Mutations in a nanobody modelled against YycN

A tyrosine on a target helix, in a site it shares with a methionine, a leucine, a histidine and several charged residues, marked the surface studied on YycN, a putative N-acetyltransferase from Brevibacillus. The binder was a nanobody of 112 residues. No design was made or assayed; all structures and outcomes were computed.

Target sequence: MEIKMASKEDMTFLYEKTPQALQEGTLGYINVDFESIEEPIHKLLEKGAWYLVGKQNEQIVGWVLAGSITEQFTNKELGYIFELYVMPEWRGKGYAKPLMEGAIQRLKEQGYAEIRLNVYVANRAKALYEKLGFQERNVIMSLK

Starting nanobody: EVQLVESGGGLVQAGGSLRLSCVASGITLDDNLLAWYRQPPGNERDWVATIISKIIRYADSVKGRFTVSRDNAKNTLYLQMNSLEPEDTATYYCWDNDNRIWGQGTLVTVSS

Residues were numbered sequentially along each chain, not by an antibody scheme. In the starting model, the binder's CDR2 lay against target Y15, CDR1 and CDR3 reached target K8, and the framework met target E39, H42, K43 and E46. Each trial was compared with the baseline, the best design up to that point.

Trial 1. N32P replaced a CDR1 asparagine that hydrogen-bonded to target K8. In the N32P variant, the predicted bond with the target was about as strong as in the baseline. Proline made no lasting contact, and binder I55 and R100 lost contacts with target T12 and G48, respectively. The hydrogen bond to K8 therefore seemed dispensable. The baseline was unchanged.

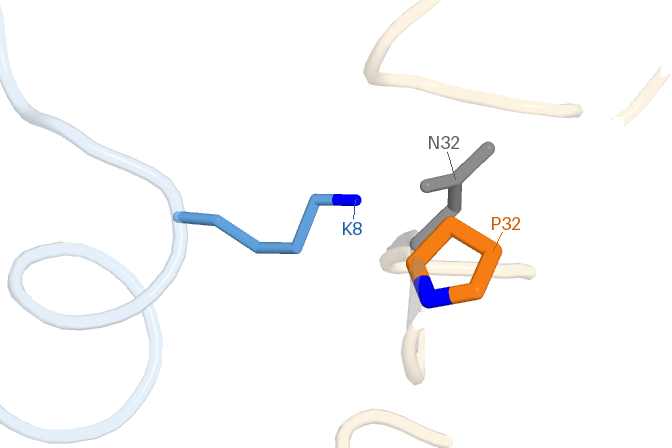
N32P near target K8, with the old side chain in gray, the new one in orange and target residues in blue. Each close-up shows one of several predicted models, with close polar atoms joined by dashes; a bond that most other predictions lack is treated as absent in the text.

Trial 2. T50F altered a CDR2 threonine that rested against target Y15 and H42 and hydrogen-bonded to the histidine. For T50F, the model expected binding to fall sharply. No reliable complex emerged, and the mutation was dropped. Phenylalanine lacks the hydroxyl and is much larger, so lost hydrogen bonding or crowding may have been responsible.

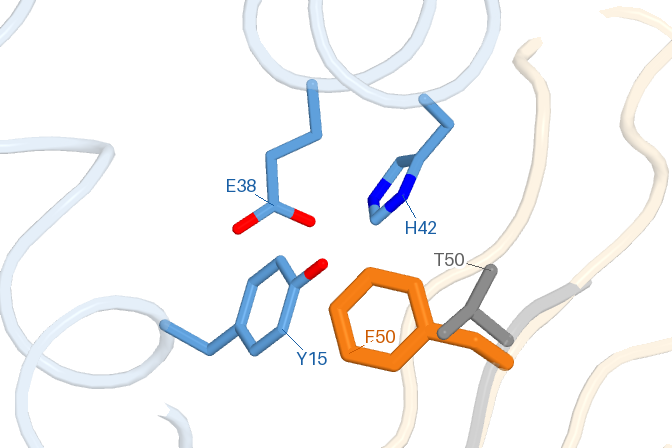
T50F with target Y15, E38 and H42.

Trial 3. D30Q changed a CDR1 aspartate that only grazed target K8. Due to D30Q, the modelled interaction was reinforced, and the variant became the baseline. Glutamine remained just as marginal, although binder R57 gained a hydrogen bond to the backbone of target E16. Removing a negative charge may have suited this glutamate-rich site, but the local contacts did not explain the gain.

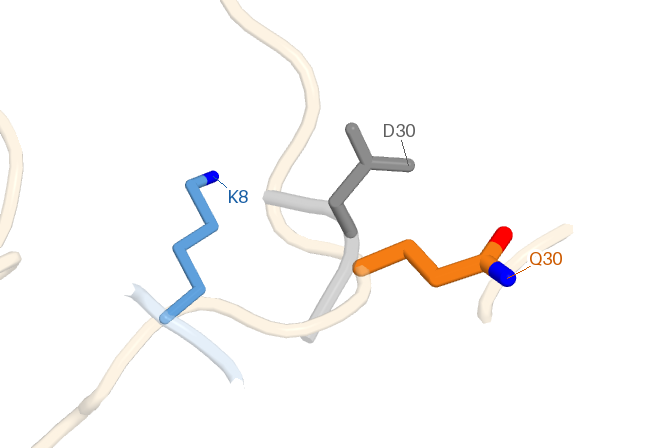
D30Q beside target K8.

Trial 4. L33E placed an acid in CDR1, where leucine had lightly brushed target M11, Y15 and L45. With L33E in place, predicted binding fell steeply. The variant could not be positioned with confidence and was discarded. Those target side chains are largely nonpolar and would probably offer a carboxylate little in return for the water it had to shed.

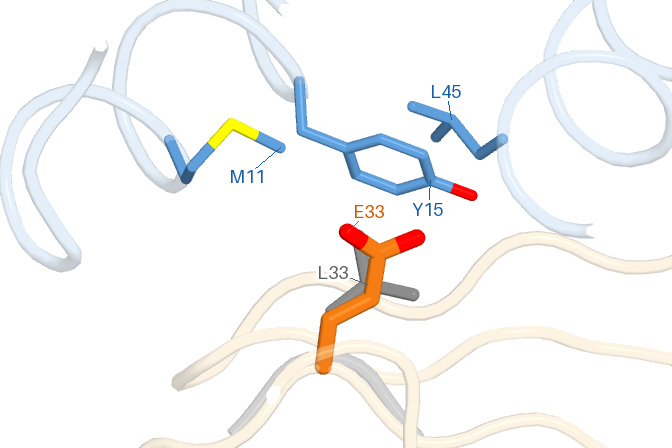
L33E, overlaid on the earlier design's pose, with target M11, Y15 and L45.

Trial 5. R57L replaced a CDR2 arginine that formed a salt bridge with target E38, hydrogen-bonded to the backbone of Y15 and E16, and lay against Y15, P19 and E38. In the R57L variant, the predicted association was far weaker than in the baseline. No dependable binding mode was found, and arginine was retained. Leucine has neither the charge nor the hydrogen-bond donors, which likely accounted for the loss.

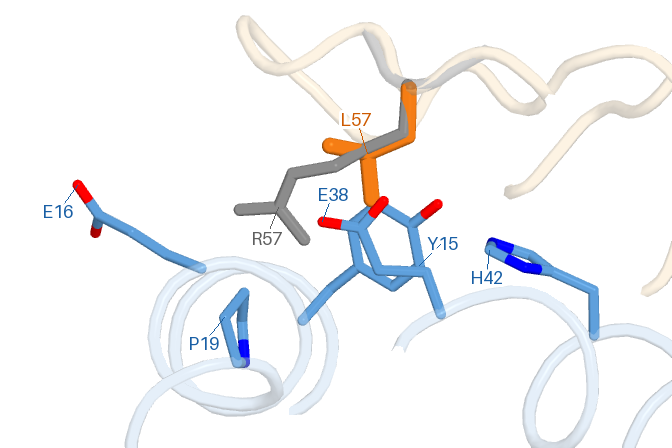
R57L, overlaid on the earlier design's pose, with target Y15, E16, P19, E38 and H42.

Trial 6. Y58F removed the hydroxyl from a CDR2 tyrosine that had no persistent contact with the target. For Y58F, the model expected binding to hold. Phenylalanine also stayed clear of the target, consistent with a position outside the interface. The mutation was not adopted.

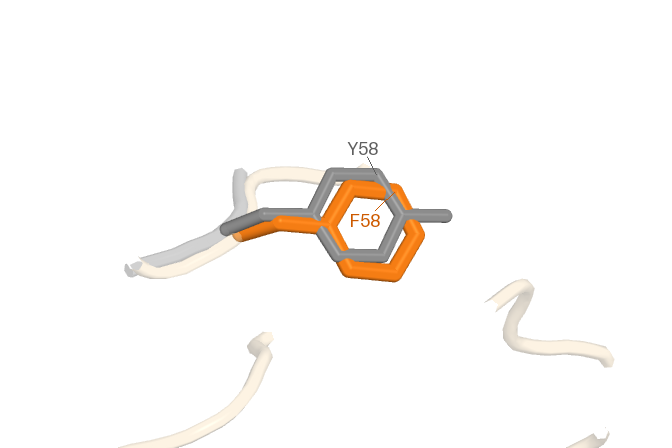
Y58F, with no target residue near enough to be drawn.

Trial 7. I52M exchanged a CDR2 isoleucine nestled against target M11, T12 and Y15. After I52M, the computed interaction was essentially undisturbed. Methionine met the same residues, suggesting that this patch accepted either a branched or a flexible hydrophobic chain. Isoleucine stayed in the baseline.

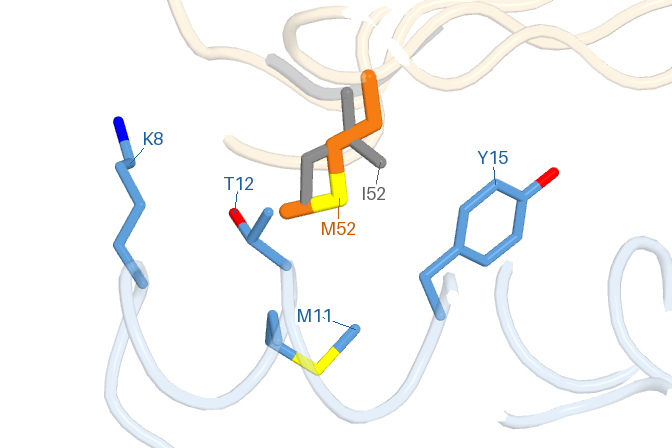
I52M with target K8, M11, T12 and Y15.

Trial 8. L33K put a positive charge in place of the CDR1 leucine at the fringe of target M11, Y15 and L45. With L33K in place, predicted binding dropped heavily. The model found no convincing arrangement, and leucine was kept. Since both charges fared badly, the likely problem was burying any charge against this nonpolar patch.

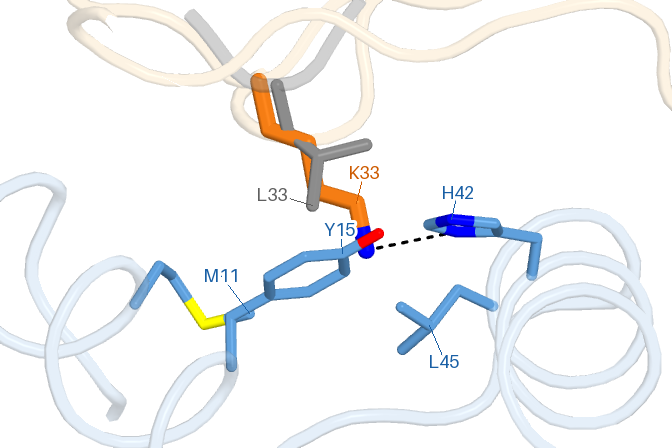
L33K with target M11, Y15, H42 and L45.

Trial 9. N97L changed a CDR3 asparagine in slight contact with target L45 and E46. In the N97L variant, the modelled attachment was stronger than in the baseline, and the mutation was carried forward. Leucine settled against target L45, a hydrophobic pairing that plausibly supplied the gain. The framework contacts also shifted. Binder Y37 left target E46 for E39 and moved its hydrogen bond from the backbone of H42 to the side chain, binder W47 reached target E38, and binder D46 lost its salt bridge with target K43.

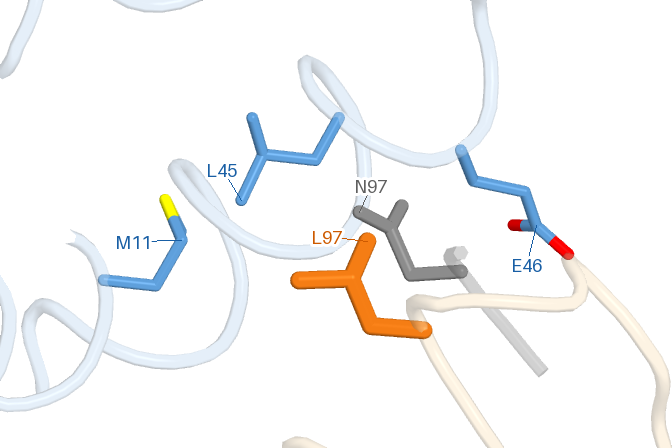
N97L with target M11, L45 and E46.

Trial 10. R100W replaced a CDR3 arginine that, in this baseline, hydrogen-bonded to the backbone of target L45. For R100W, the model expected a large fall in binding. It gave no trustworthy complex, and the mutation was rejected. A rigid indole may have been unable to reach the backbone as the long, flexible arginine did, and the lost positive charge may also have mattered near target E46.

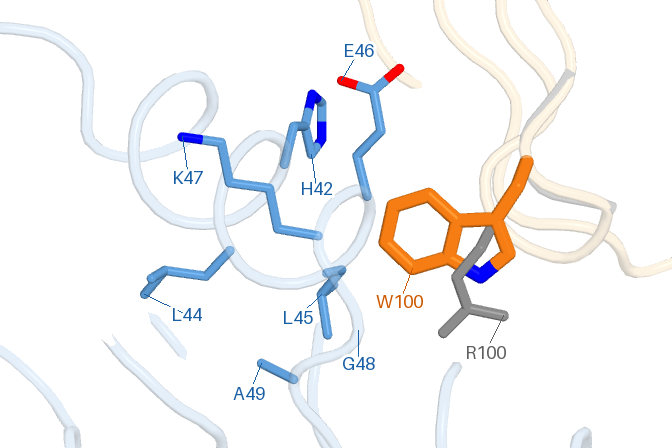
R100W, overlaid on the earlier design's pose, with target H42 and L44 through A49.

Trial 11. D31G/L97N removed a CDR1 aspartate that skimmed target K8 and restored asparagine where leucine had pressed on target L45. Due to D31G/L97N, the predicted interaction was undermined, and the baseline stood. Glycine remained marginal to K8, while asparagine only brushed L45. Binder Y37 and D46 returned to their earlier contacts, and binder T50 lost a hydrogen bond to target E38. The result agreed with a hydrophobic preference at position 97, though a contribution from D31G could not be excluded.

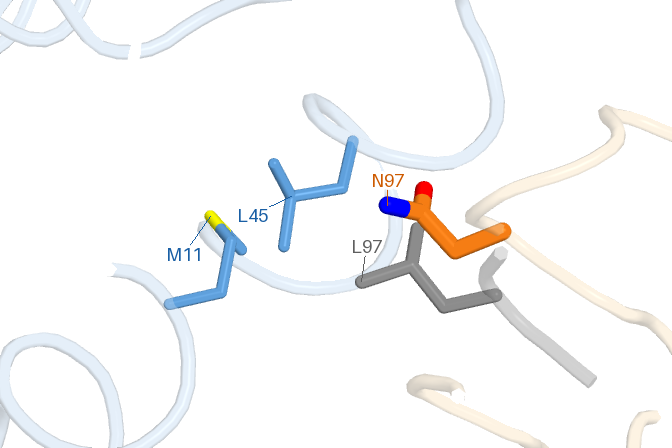
L97N with target M11 and L45.

Trial 12. T50L/I55L altered two CDR2 residues. T50 lay against target Y15 and H42 and hydrogen-bonded to E38, while I55 contacted target Y15 and E16. With T50L/I55L in place, computed binding fell markedly. No credible complex was obtained, and neither mutation was kept. As in trial 2, position 50 had gained bulk and lost its hydroxyl, but the effect of I55L was not separable.

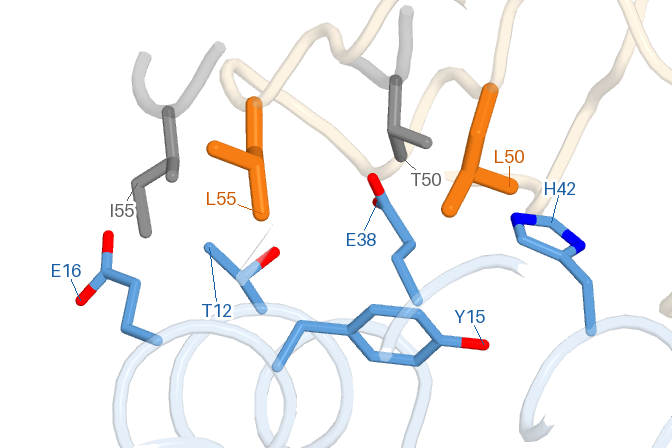
T50L/I55L with target T12, Y15, E16, E38 and H42.

Trial 13. T50N/W95H changed the same threonine, next to target Y15, E38 and H42, and a CDR3 tryptophan lying against target H42 and E46. In the T50N/W95H variant, the predicted bond was much weaker than in the baseline. Its placement was uncertain, and it was set aside. Asparagine is polar but shaped differently from threonine, and histidine offers less surface than tryptophan; either change could have been costly.

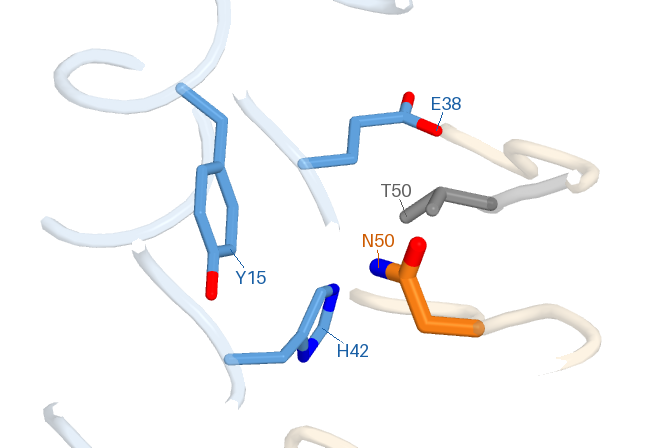
T50N with target Y15, E38 and H42.

Trial 14. D31G/D98Y removed aspartates from CDR1 and CDR3, both then in faint contact with target K8. For D31G/D98Y, the model expected binding to decline severely, and the pair was not retained. Binder G31 grazed target K8 and T12, while Y98 lay against target K8 and M11 and hydrogen-bonded to the K8 backbone. Binder I52, D60 and L97 also gained contacts, but T50 lost its hold on target Y15, E38 and H42. That disruption, or the loss of acids near the lysine, may have outweighed the gains. Neither mutation was tested alone.

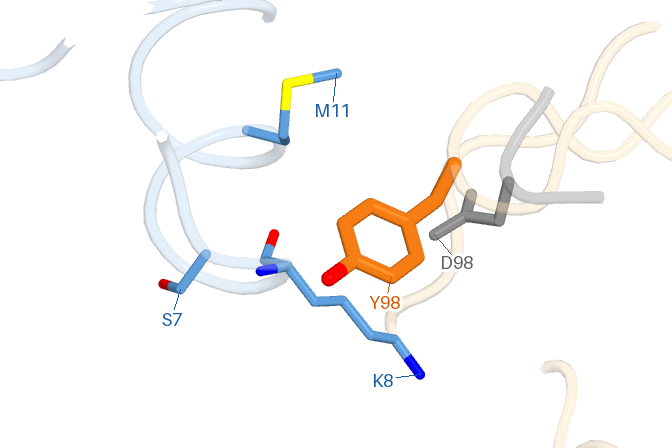
D98Y with target S7, K8 and M11.

Trial 15. L33F/L97Y introduced aromatic rings in CDR1 and CDR3. L33 had only skirted target Y15 and H42, and L97 had rested on target L45. Due to L33F/L97Y, the predicted interaction was strengthened, and the variant became the baseline. F33 fitted against target M11, Y15 and L45, and Y97 against M11. Binder Y37 regained target E46 and the H42 backbone, and binder E44 formed a salt bridge with target K43, while T50 lost its bond to target E38. The rings probably covered the nonpolar patch more fully, although neither could be credited separately.

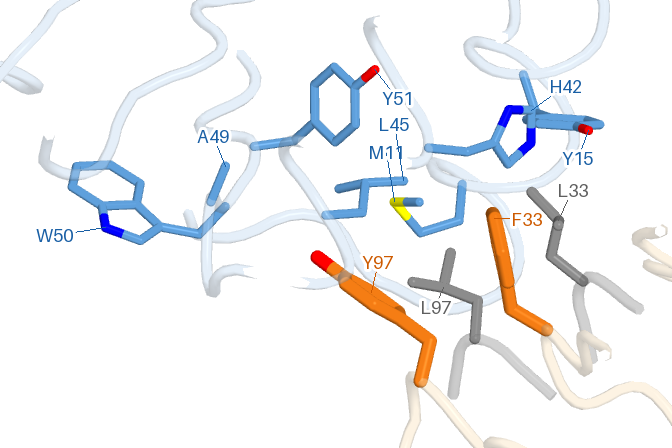
L33F/L97Y with target M11, Y15, H42, L45, A49, W50 and Y51.

The best design overall carried D30Q/L33F/N97Y relative to the start. It was predicted to bind far better than the starting nanobody, and its interface was modelled with confidence.

Final nanobody: EVQLVESGGGLVQAGGSLRLSCVASGITLQDNFLAWYRQPPGNERDWVATIISKIIRYADSVKGRFTVSRDNAKNTLYLQMNSLEPEDTATYYCWDYDNRIWGQGTLVTVSS

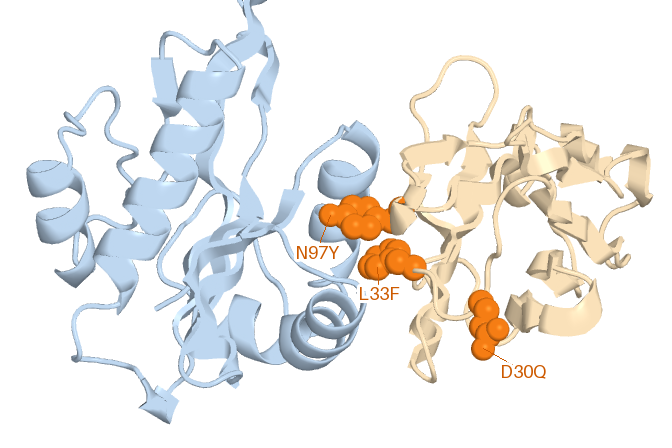
The final complex, with the target in pale blue, the binder in pale orange and side chains that differed from the start as orange spheres.

The predictions favored hydrophobic cover over target M11, Y15 and L45, supplied by aromatic residues at binder positions 33 and 97 and by isoleucine or methionine at 52. Around that patch, they favored arginine at binder 57 for target E38 and the Y15 and E16 backbone, a small hydroxyl-bearing threonine at 50 beside target Y15 and H42, and neutral glutamine over aspartate at 30. Binder Y37, W47, W95 and W102 provided aromatic contacts along the target helix bearing E39, H42 and E46, while binder E44, D46 and D98 paired with target lysines; none of these was varied alone. Binder positions 32 and 58 tolerated the changes tried. The models argued against a charge at binder 33, a larger residue at 50, leucine at 57 and tryptophan in place of R100.